The target is the copper chaperone PCu(A)C from Vibrionaceae: MRKIVLLAASALSFGAHAGLTVSDCVIREPAPGKDMTALYLNIHFENTDEIKALRMPANEDVVGAEVRDLASIVELHTTQMADGVMKMRRVPKIKILEGDNALKPGGNHIMLKGLKAQPKAGDIYPVTVWMTYTEDLQCDAVVKSSADIATAQETTK

Our starting nanobody, numbered sequentially along its chain, is: QVQLQESGGGLVQPGGSLRLSCAASGFTFSDYSMSWVRQAPGEGREWVSYIKSHLGRAYYARSVKGRFTIARDNVKNTLYLLMDSLKSDDTAVYYCARYNSAKGSTSWFSHWGQGTQVTVSS

Computed backbone of the complex, before any changes:
Amino acid sequence: MRKIVLLAASALSFGAHAGLTVSDCVIREPAPGKDMTALYLNIHFENTDEIKALRMPANEDVVGAEVRDLASIVELHTTQMADGVMKMRRVPKIKILEGDNALKPGGNHIMLKGLKAQPKAGDIYPVTVWMTYTEDLQCDAVVKSSADIATAQETTK
Amino acid sequence: QVQLQESGGGLVQPGGSLRLSCAASGFTFSDYSMSWVRQAPGEGREWVSYIKSHLGRAYYARSVKGRFTIARDNVKNTLYLLMDSLKSDDTAVYYCARYNSAKGSTSWFSHWGQGTQVTVSS
Repeated sequence: MRKIVLLAASALSFGAHAGLTVSDCVIREPAPGKDMTALYLNIHFENTDEIKALRMPANEDVVGAEVRDLASIVELHTTQMADGVMKMRRVPKIKILEGDNALKPGGNHIMLKGLKAQPKAGDIYPVTVWMTYTEDLQCDAVVKSSADIATAQETTK
Repeated sequence: QVQLQESGGGLVQPGGSLRLSCAASGFTFSDYSMSWVRQAPGEGREWVSYIKSHLGRAYYARSVKGRFTIARDNVKNTLYLLMDSLKSDDTAVYYCARYNSAKGSTSWFSHWGQGTQVTVSS
């Protein structure tokens, strides 16, 4: 009899702290033998009445991340158009503004390098996202195939 | 029971310095980000400074940056605010506040001290 199904379905998939929520944490399944992949997620920042009243910054930043069980190197990347070509570039932080901030294919994203294992679709890895002003955020990332990620992205216009 | 007790306030002349302390008990102090918040007479509360639980990084409101220093001593369970170059606009009750860990809460801070009065007057 399965003892702990509740842990997988619990609020532990949500990292919610004082107006910040991390959700939809997904790791792309890499091609066999690849030593890197991408992590996608969404961060929602609500600029609450308390934040405004206290005159706190109306923004945040992602300054890093950890996927301790999977990657030895974690980098923040942005995608820019240069000379008509999309190019990825490492950045020291990703700005988080009020509302939804999607880290997704073709946008800002997190690169996982030095993989300690070959993740397969359906696998789950704990993720910690490092924030500037608030406590770090936690989520469980589900590994999904490139095809499933492309399908989900197409439907979220 | 979570307790936060501020001390070190007082009357100083403009240009003076003060060191505020906040003694914390009833929780694992090192696990929580901490903040100083002040309230001037007749005004709402104003965030002053924040120090993270991890790595000890500090951030400051623009009005105090360069003049105030936040610090924590996780052995003594004490939060500090070193205030230099004080101005009359710094006159306020200063509160120690603990980051809210409650899931789904809209409040940044769950626990507050009773405050210590700082008065900057010529």

Every structure and binding effect here is computed, and nothing has been measured.

## Candidate 1: positions 33 and 99

We begin with S33→K + Y99→K. The binder's S33, in CDR1, hydrogen-bonds to target E135. Its Y99, in CDR3, rests against target E135 and H17, hydrogen-bonding to the histidine.

This variant's affinity probably sinks below that of the parent, our best design so far, so we leave it. No reliable pose emerges. Lysine near glutamate sounds attractive, but charge alone appears insufficient.

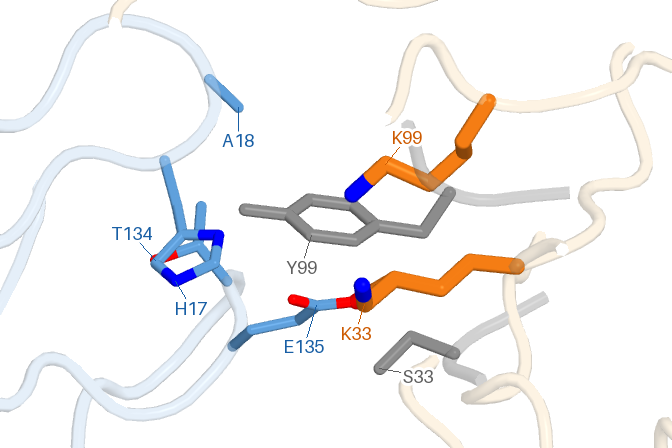
S33→K + Y99→K near target H17 and E135, with old side chains gray, new ones orange and target residues blue. These views use one predicted model apiece and draw its polar contacts as dashes; the text follows the consensus of the predictions, so the two can differ.

## Candidate 2: positions 57, 99 and 107

Next comes R57→V + Y99→L + S107→N. R57 has no stable partner, Y99 meets target H17 and E135, and S107 grazes target A18 and E50.

Against the parent, predicted binding is equivalent, and the parent stays. In a shifted pose, L99 only brushes the target and W108 loses its bond to target E50. Perhaps new contacts compensate: N107 bonds backbone to backbone with target A18, and binder H54 meets target W130.

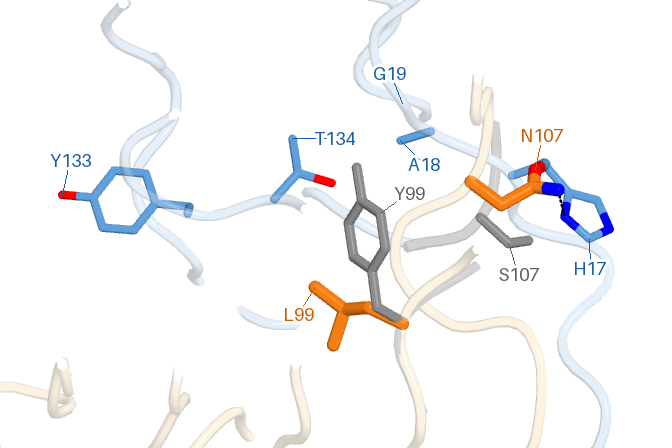
Y99→L + S107→N near target H17, A18 and Y133, with the old binder overlaid on the new pose.

## Candidate 3: positions 52, 99 and 109

Now take K52→D + Y99→W + F109→N. K52, in CDR2, forms a salt bridge with target D136 and hydrogen-bonds to the target backbone at M131 and T134. Y99 contacts target H17 and E135, and F109 leans on target L54.

This combination is instructive because it is predicted to impair binding, and we drop it. Its pose is uncertain, though aspartate could repel target D136, and asparagine suits a leucine neighbor poorly.

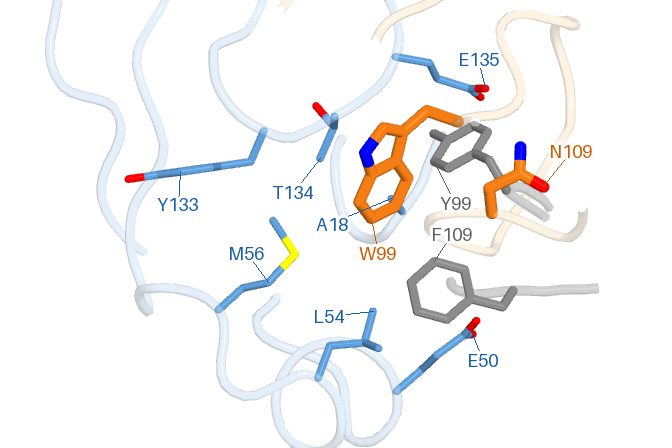
Y99→W + F109→N near target L54, M56 and E135.

## Candidate 4: positions 59 and 103

Consider Y59→N + K103→F. Y59 makes no lasting contact, and K103 just reaches target F14.

From what the model says, the pair likely has no effect on binding, so we keep the parent. N59 settles against target T132, while F103 still only grazes target F14, apparently too peripheral for its ring to help.

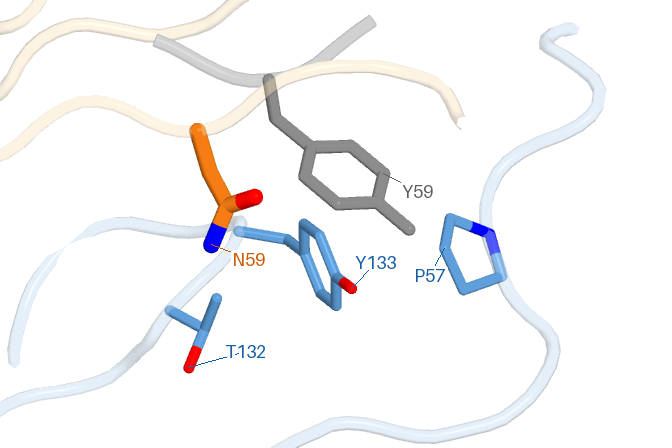
Y59→N near target P57, T132 and Y133.

## Candidate 5: positions 57 and 99

R57→L + Y99→N replaces the unengaged arginine and the tyrosine lying against target H17 and E135.

Affinity probably stays level with the parent, which we retain. L57 finds no partner, and N99 merely skims target E135. In this parent, then, the tyrosine seems dispensable.

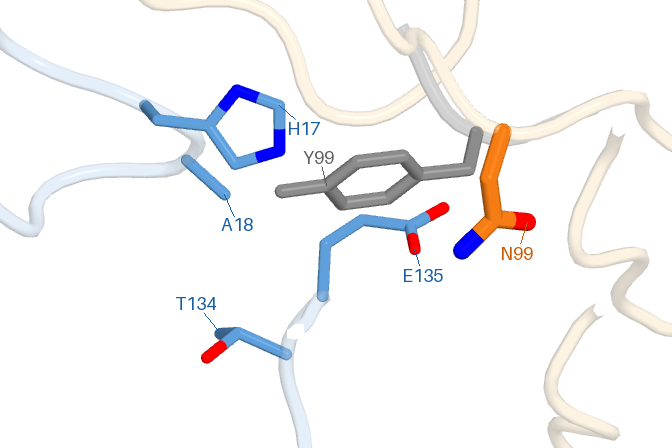
Y99→N near target H17 and E135.

## Candidate 6: positions 33 and 107

With S33→R + S107→D, we replace one serine bonded to target E135 and another lightly touching target A18 and E50.

The computed comparison comes out worse, and the parent stands. Without a dependable pose we can only guess: arginine may crowd its site, or aspartate may repel target E50.

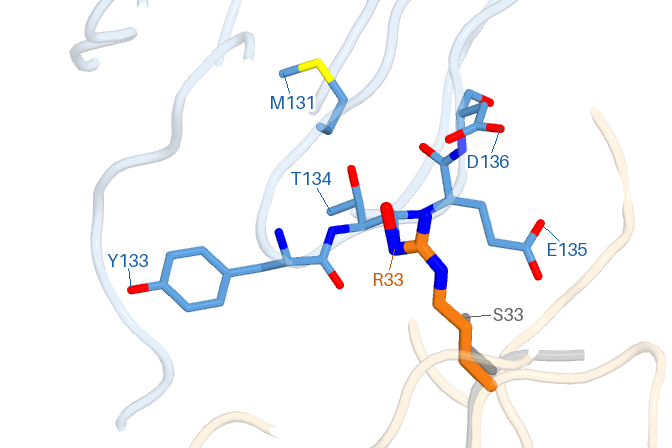
S33→R near target E135 and D136.

## Candidate 7: positions 31 and 109

Here is D31→E + F109→P. D31 brushes target E135, and F109 rests on L54 in a target helix.

The pair merits a look because it doesn't move predicted binding; the parent remains. The pose shifts, P109 scarcely reaches target L54, and W108 loses some contacts. New hydrogen bonds may offset this, from Y50 to target E135 and from the G104 backbone to target V22 and Q138.

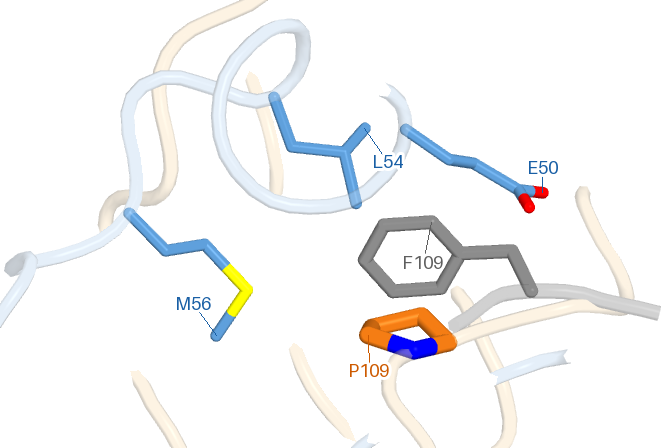
F109→P near target E50, L54 and M56.

## Candidate 8: positions 50 and 109

Now for Y50→F + F109→L. Y50, in CDR2, lies against target loop residues Y133 and T134, and F109 against target L54.

The model suggests binding is likely unchanged, so neither replacement is kept. F50 preserves the packing, implying that the hydroxyl is optional. As the pose moves, L109 nearly leaves target L54 and W108 leaves target I51 and M56, perhaps balanced by new CDR3 backbone bonds to target V22 and Q138.

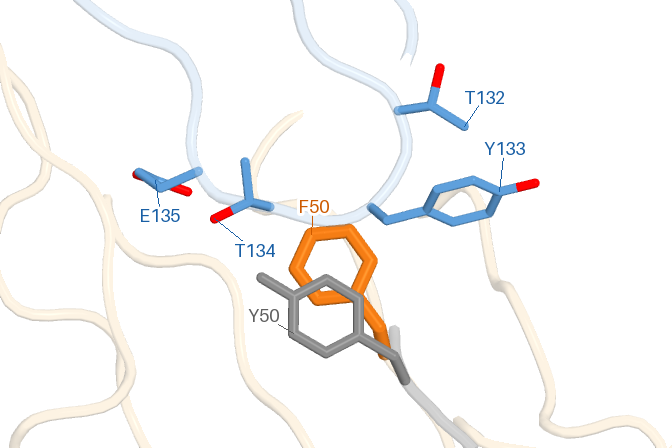
Y50→F near target Y133 and T134.

## Candidate 9: positions 105 and 108

S105→I + W108→L falls within CDR3. S105 grazes target A18. W108 nestles among target A18, I51, M56 and T134, with hydrogen bonds to target A18 and E50.

Affinity probably rises, and this becomes the parent. I105 makes a backbone-to-backbone bond with target A18. L108 keeps its backbone bond to target E50 and packs against target A18, E50 and M56, while Y50 adds target T132. A smaller hydrophobic residue may let the loop seat better, but we cannot divide the credit.

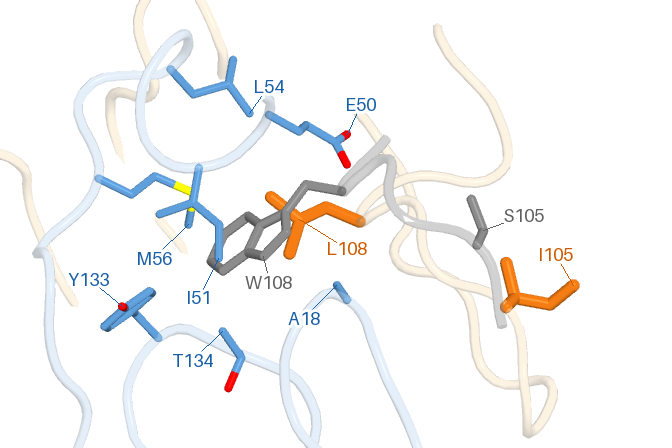
S105→I + W108→L near target A18, E50 and M56.

## Candidate 10: positions 105, 107 and 108

Next is I105→H + S107→Y + L108→M. I105 bonds to the target's A18 backbone, S107 skims target A18 and E50, and L108 contacts both, plus target M56.

Set against the new parent, predicted binding is worse, so we discard it. H105 now bonds to target T21, Y107 covers target H17 and A18, and M108 meets target I51 and M56. The shifted pose even pairs K103 with target D140, but these gains may not repay the lost backbone bonds to target A18 and E50.

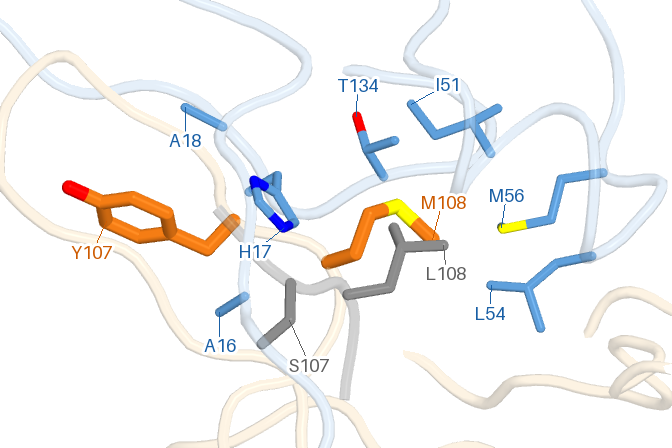
S107→Y + L108→M near target H17, A18, I51 and M56.

## Candidate 11: positions 52, 54 and 101

Take K52→S + H54→S + S101→I. K52 holds target D136 and the nearby backbone, H54 has no consistent partner, and S101 brushes target H17.

This set deserves attention because it greatly improves predicted binding, and it becomes the parent. Neither serine steadily engages the target, I101 only grazes target E135, and Y50 loses target T134. Binder R57, however, gains a hydrogen bond to the target's M131 backbone. Removing lysine may make room for that arginine, though the contacts hardly explain so large a gain.

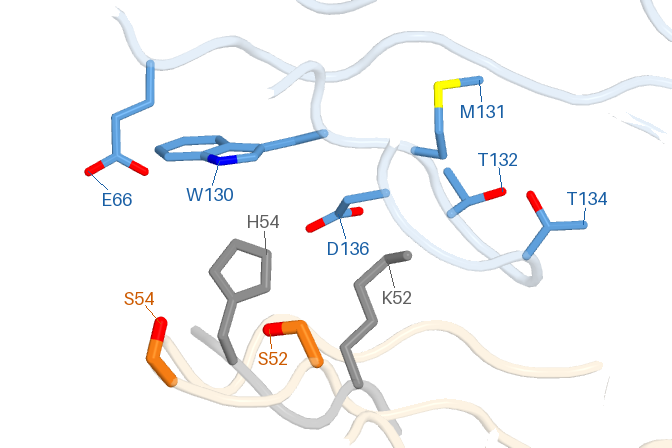
K52→S + H54→S near target W130, M131 and D136.

## Candidate 12: positions 33 and 107

In S33→R + S107→L, the first serine hydrogen-bonds to target E135, and the second just reaches target E50.

According to the model, binding likely diminishes sharply, so the parent stays. Yet R33 forms a salt bridge with target E135, while L107 remains peripheral. Accommodating a long side chain at position 33 may cost more than the charge pair returns.

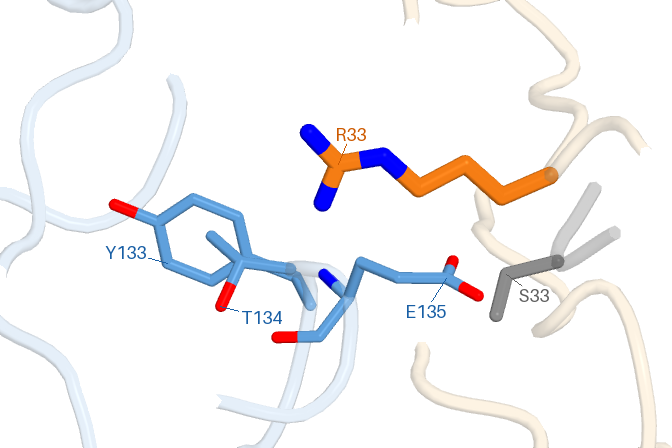
S33→R near target Y133, T134 and E135.

## Candidate 13: positions 55, 101 and 106

We turn to L55→G + I101→R + T106→S. L55 sits against W130 on a target strand. I101 skims target E135, and T106 skims target A16, A18 and E50.

Affinity probably holds level, and we keep the parent. R101 and S106 remain marginal, G55 loses contact, and R57 loses its bond to target M131. Neither that bond nor the leucine's packing seems essential.

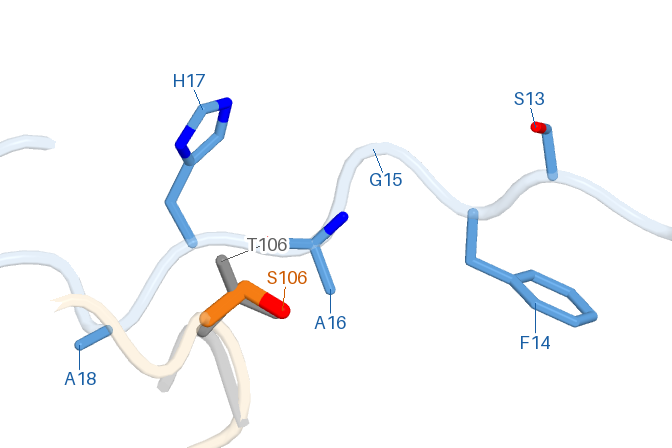
T106→S near target A16, H17 and A18.

## Candidate 14: positions 55, 99 and 101

Now consider L55→G + Y99→F + I101→F. L55 touches target W130, and I101 grazes target E135. In this parent, Y99 lies along target Y133, T134 and E135, hydrogen-bonding to the target's Y133 backbone.

Compared with the parent, predicted binding is far worse, and nothing carries forward. F99 keeps the packing but loses the bond, F101 brushes target Q138, and G55 is disengaged. Since G55 is tolerated in the previous candidate, suspicion falls on the missing hydroxyl or the ring at 101.

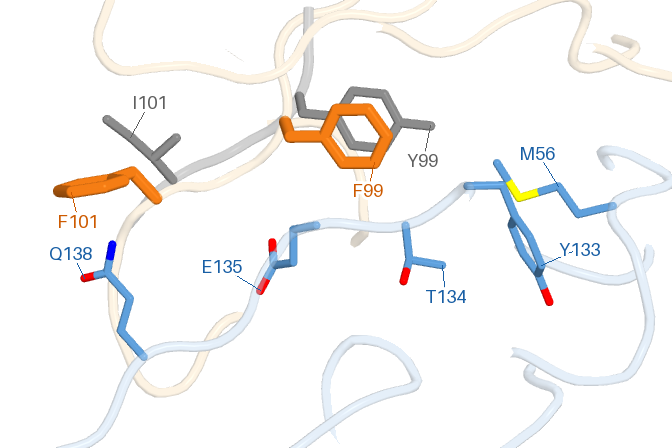
Y99→F + I101→F near target Y133, E135 and Q138.

## Candidate 15: positions 33, 101 and 109

Here we have S33→Y + I101→H + F109→K. S33 bonds to target E135, I101 lightly touches it, and F109 rests on target L54.

This one is informative because it is expected to impair binding severely, leaving the parent in place. No trustworthy pose is available, but bulk at 33 and charge beside the target's leucine are plausible causes.

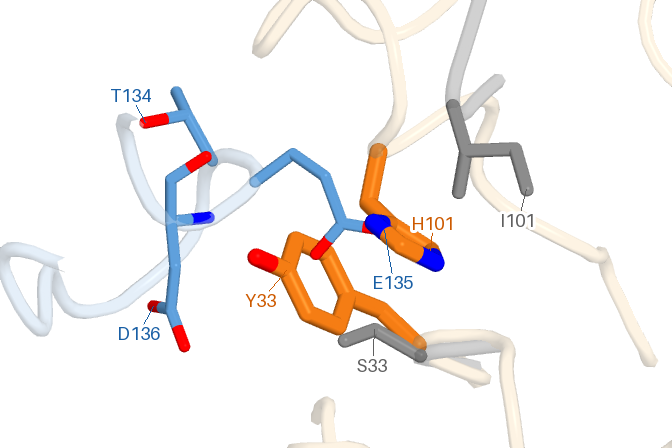
S33→Y + I101→H near target T134, E135 and D136, with the variant overlaid on the parent's pose.

## What this target wants

Candidate 11 ranks best, with predicted binding far better than the start and a moderately confident interface. It carries K52→S + H54→S + S101→I + S105→I + W108→L.

Its sequence is: QVQLQESGGGLVQPGGSLRLSCAASGFTFSDYSMSWVRQAPGEGREWVSYISSSLGRAYYARSVKGRFTIARDNVKNTLYLLMDSLKSDDTAVYYCARYNIAKGITSLFSHWGQGTQVTVSS

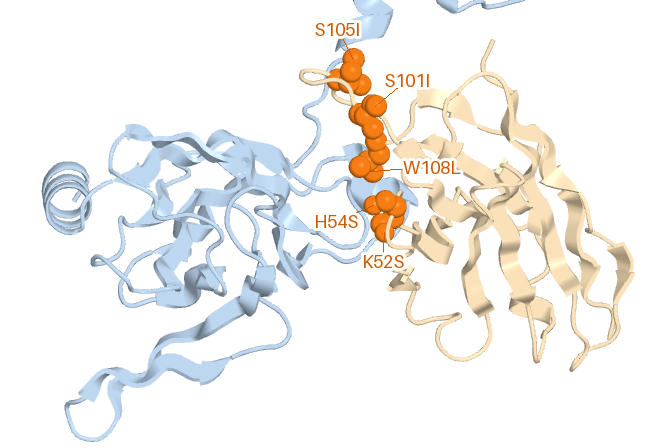
The final complex, with the target pale blue, the binder pale orange and side chains differing from the start as orange spheres.

Along the target loop from M131 to D136, the predictions favor a small, polar serine at binder position 33, an aromatic ring at 50 and, in the final setting, tyrosine at 99. They favor serines at 52 and 54 with isoleucine at 101 as a group, with binder R57 pairing with target D136.

Around target E50 to P57, they favor leucine at 108, accompanied by isoleucine at 105, and a nonpolar residue at 109. The framework, never varied here, also contributes: W47 packs against target M56 and P57, while E43 and E46 pair with target R55.

The predictions disfavor large residues at 33, aspartate at 52 and polar residues at 109. Each of those replacements comes with others, so the firmest warning concerns position 33, where every candidate that replaces serine ranks lower.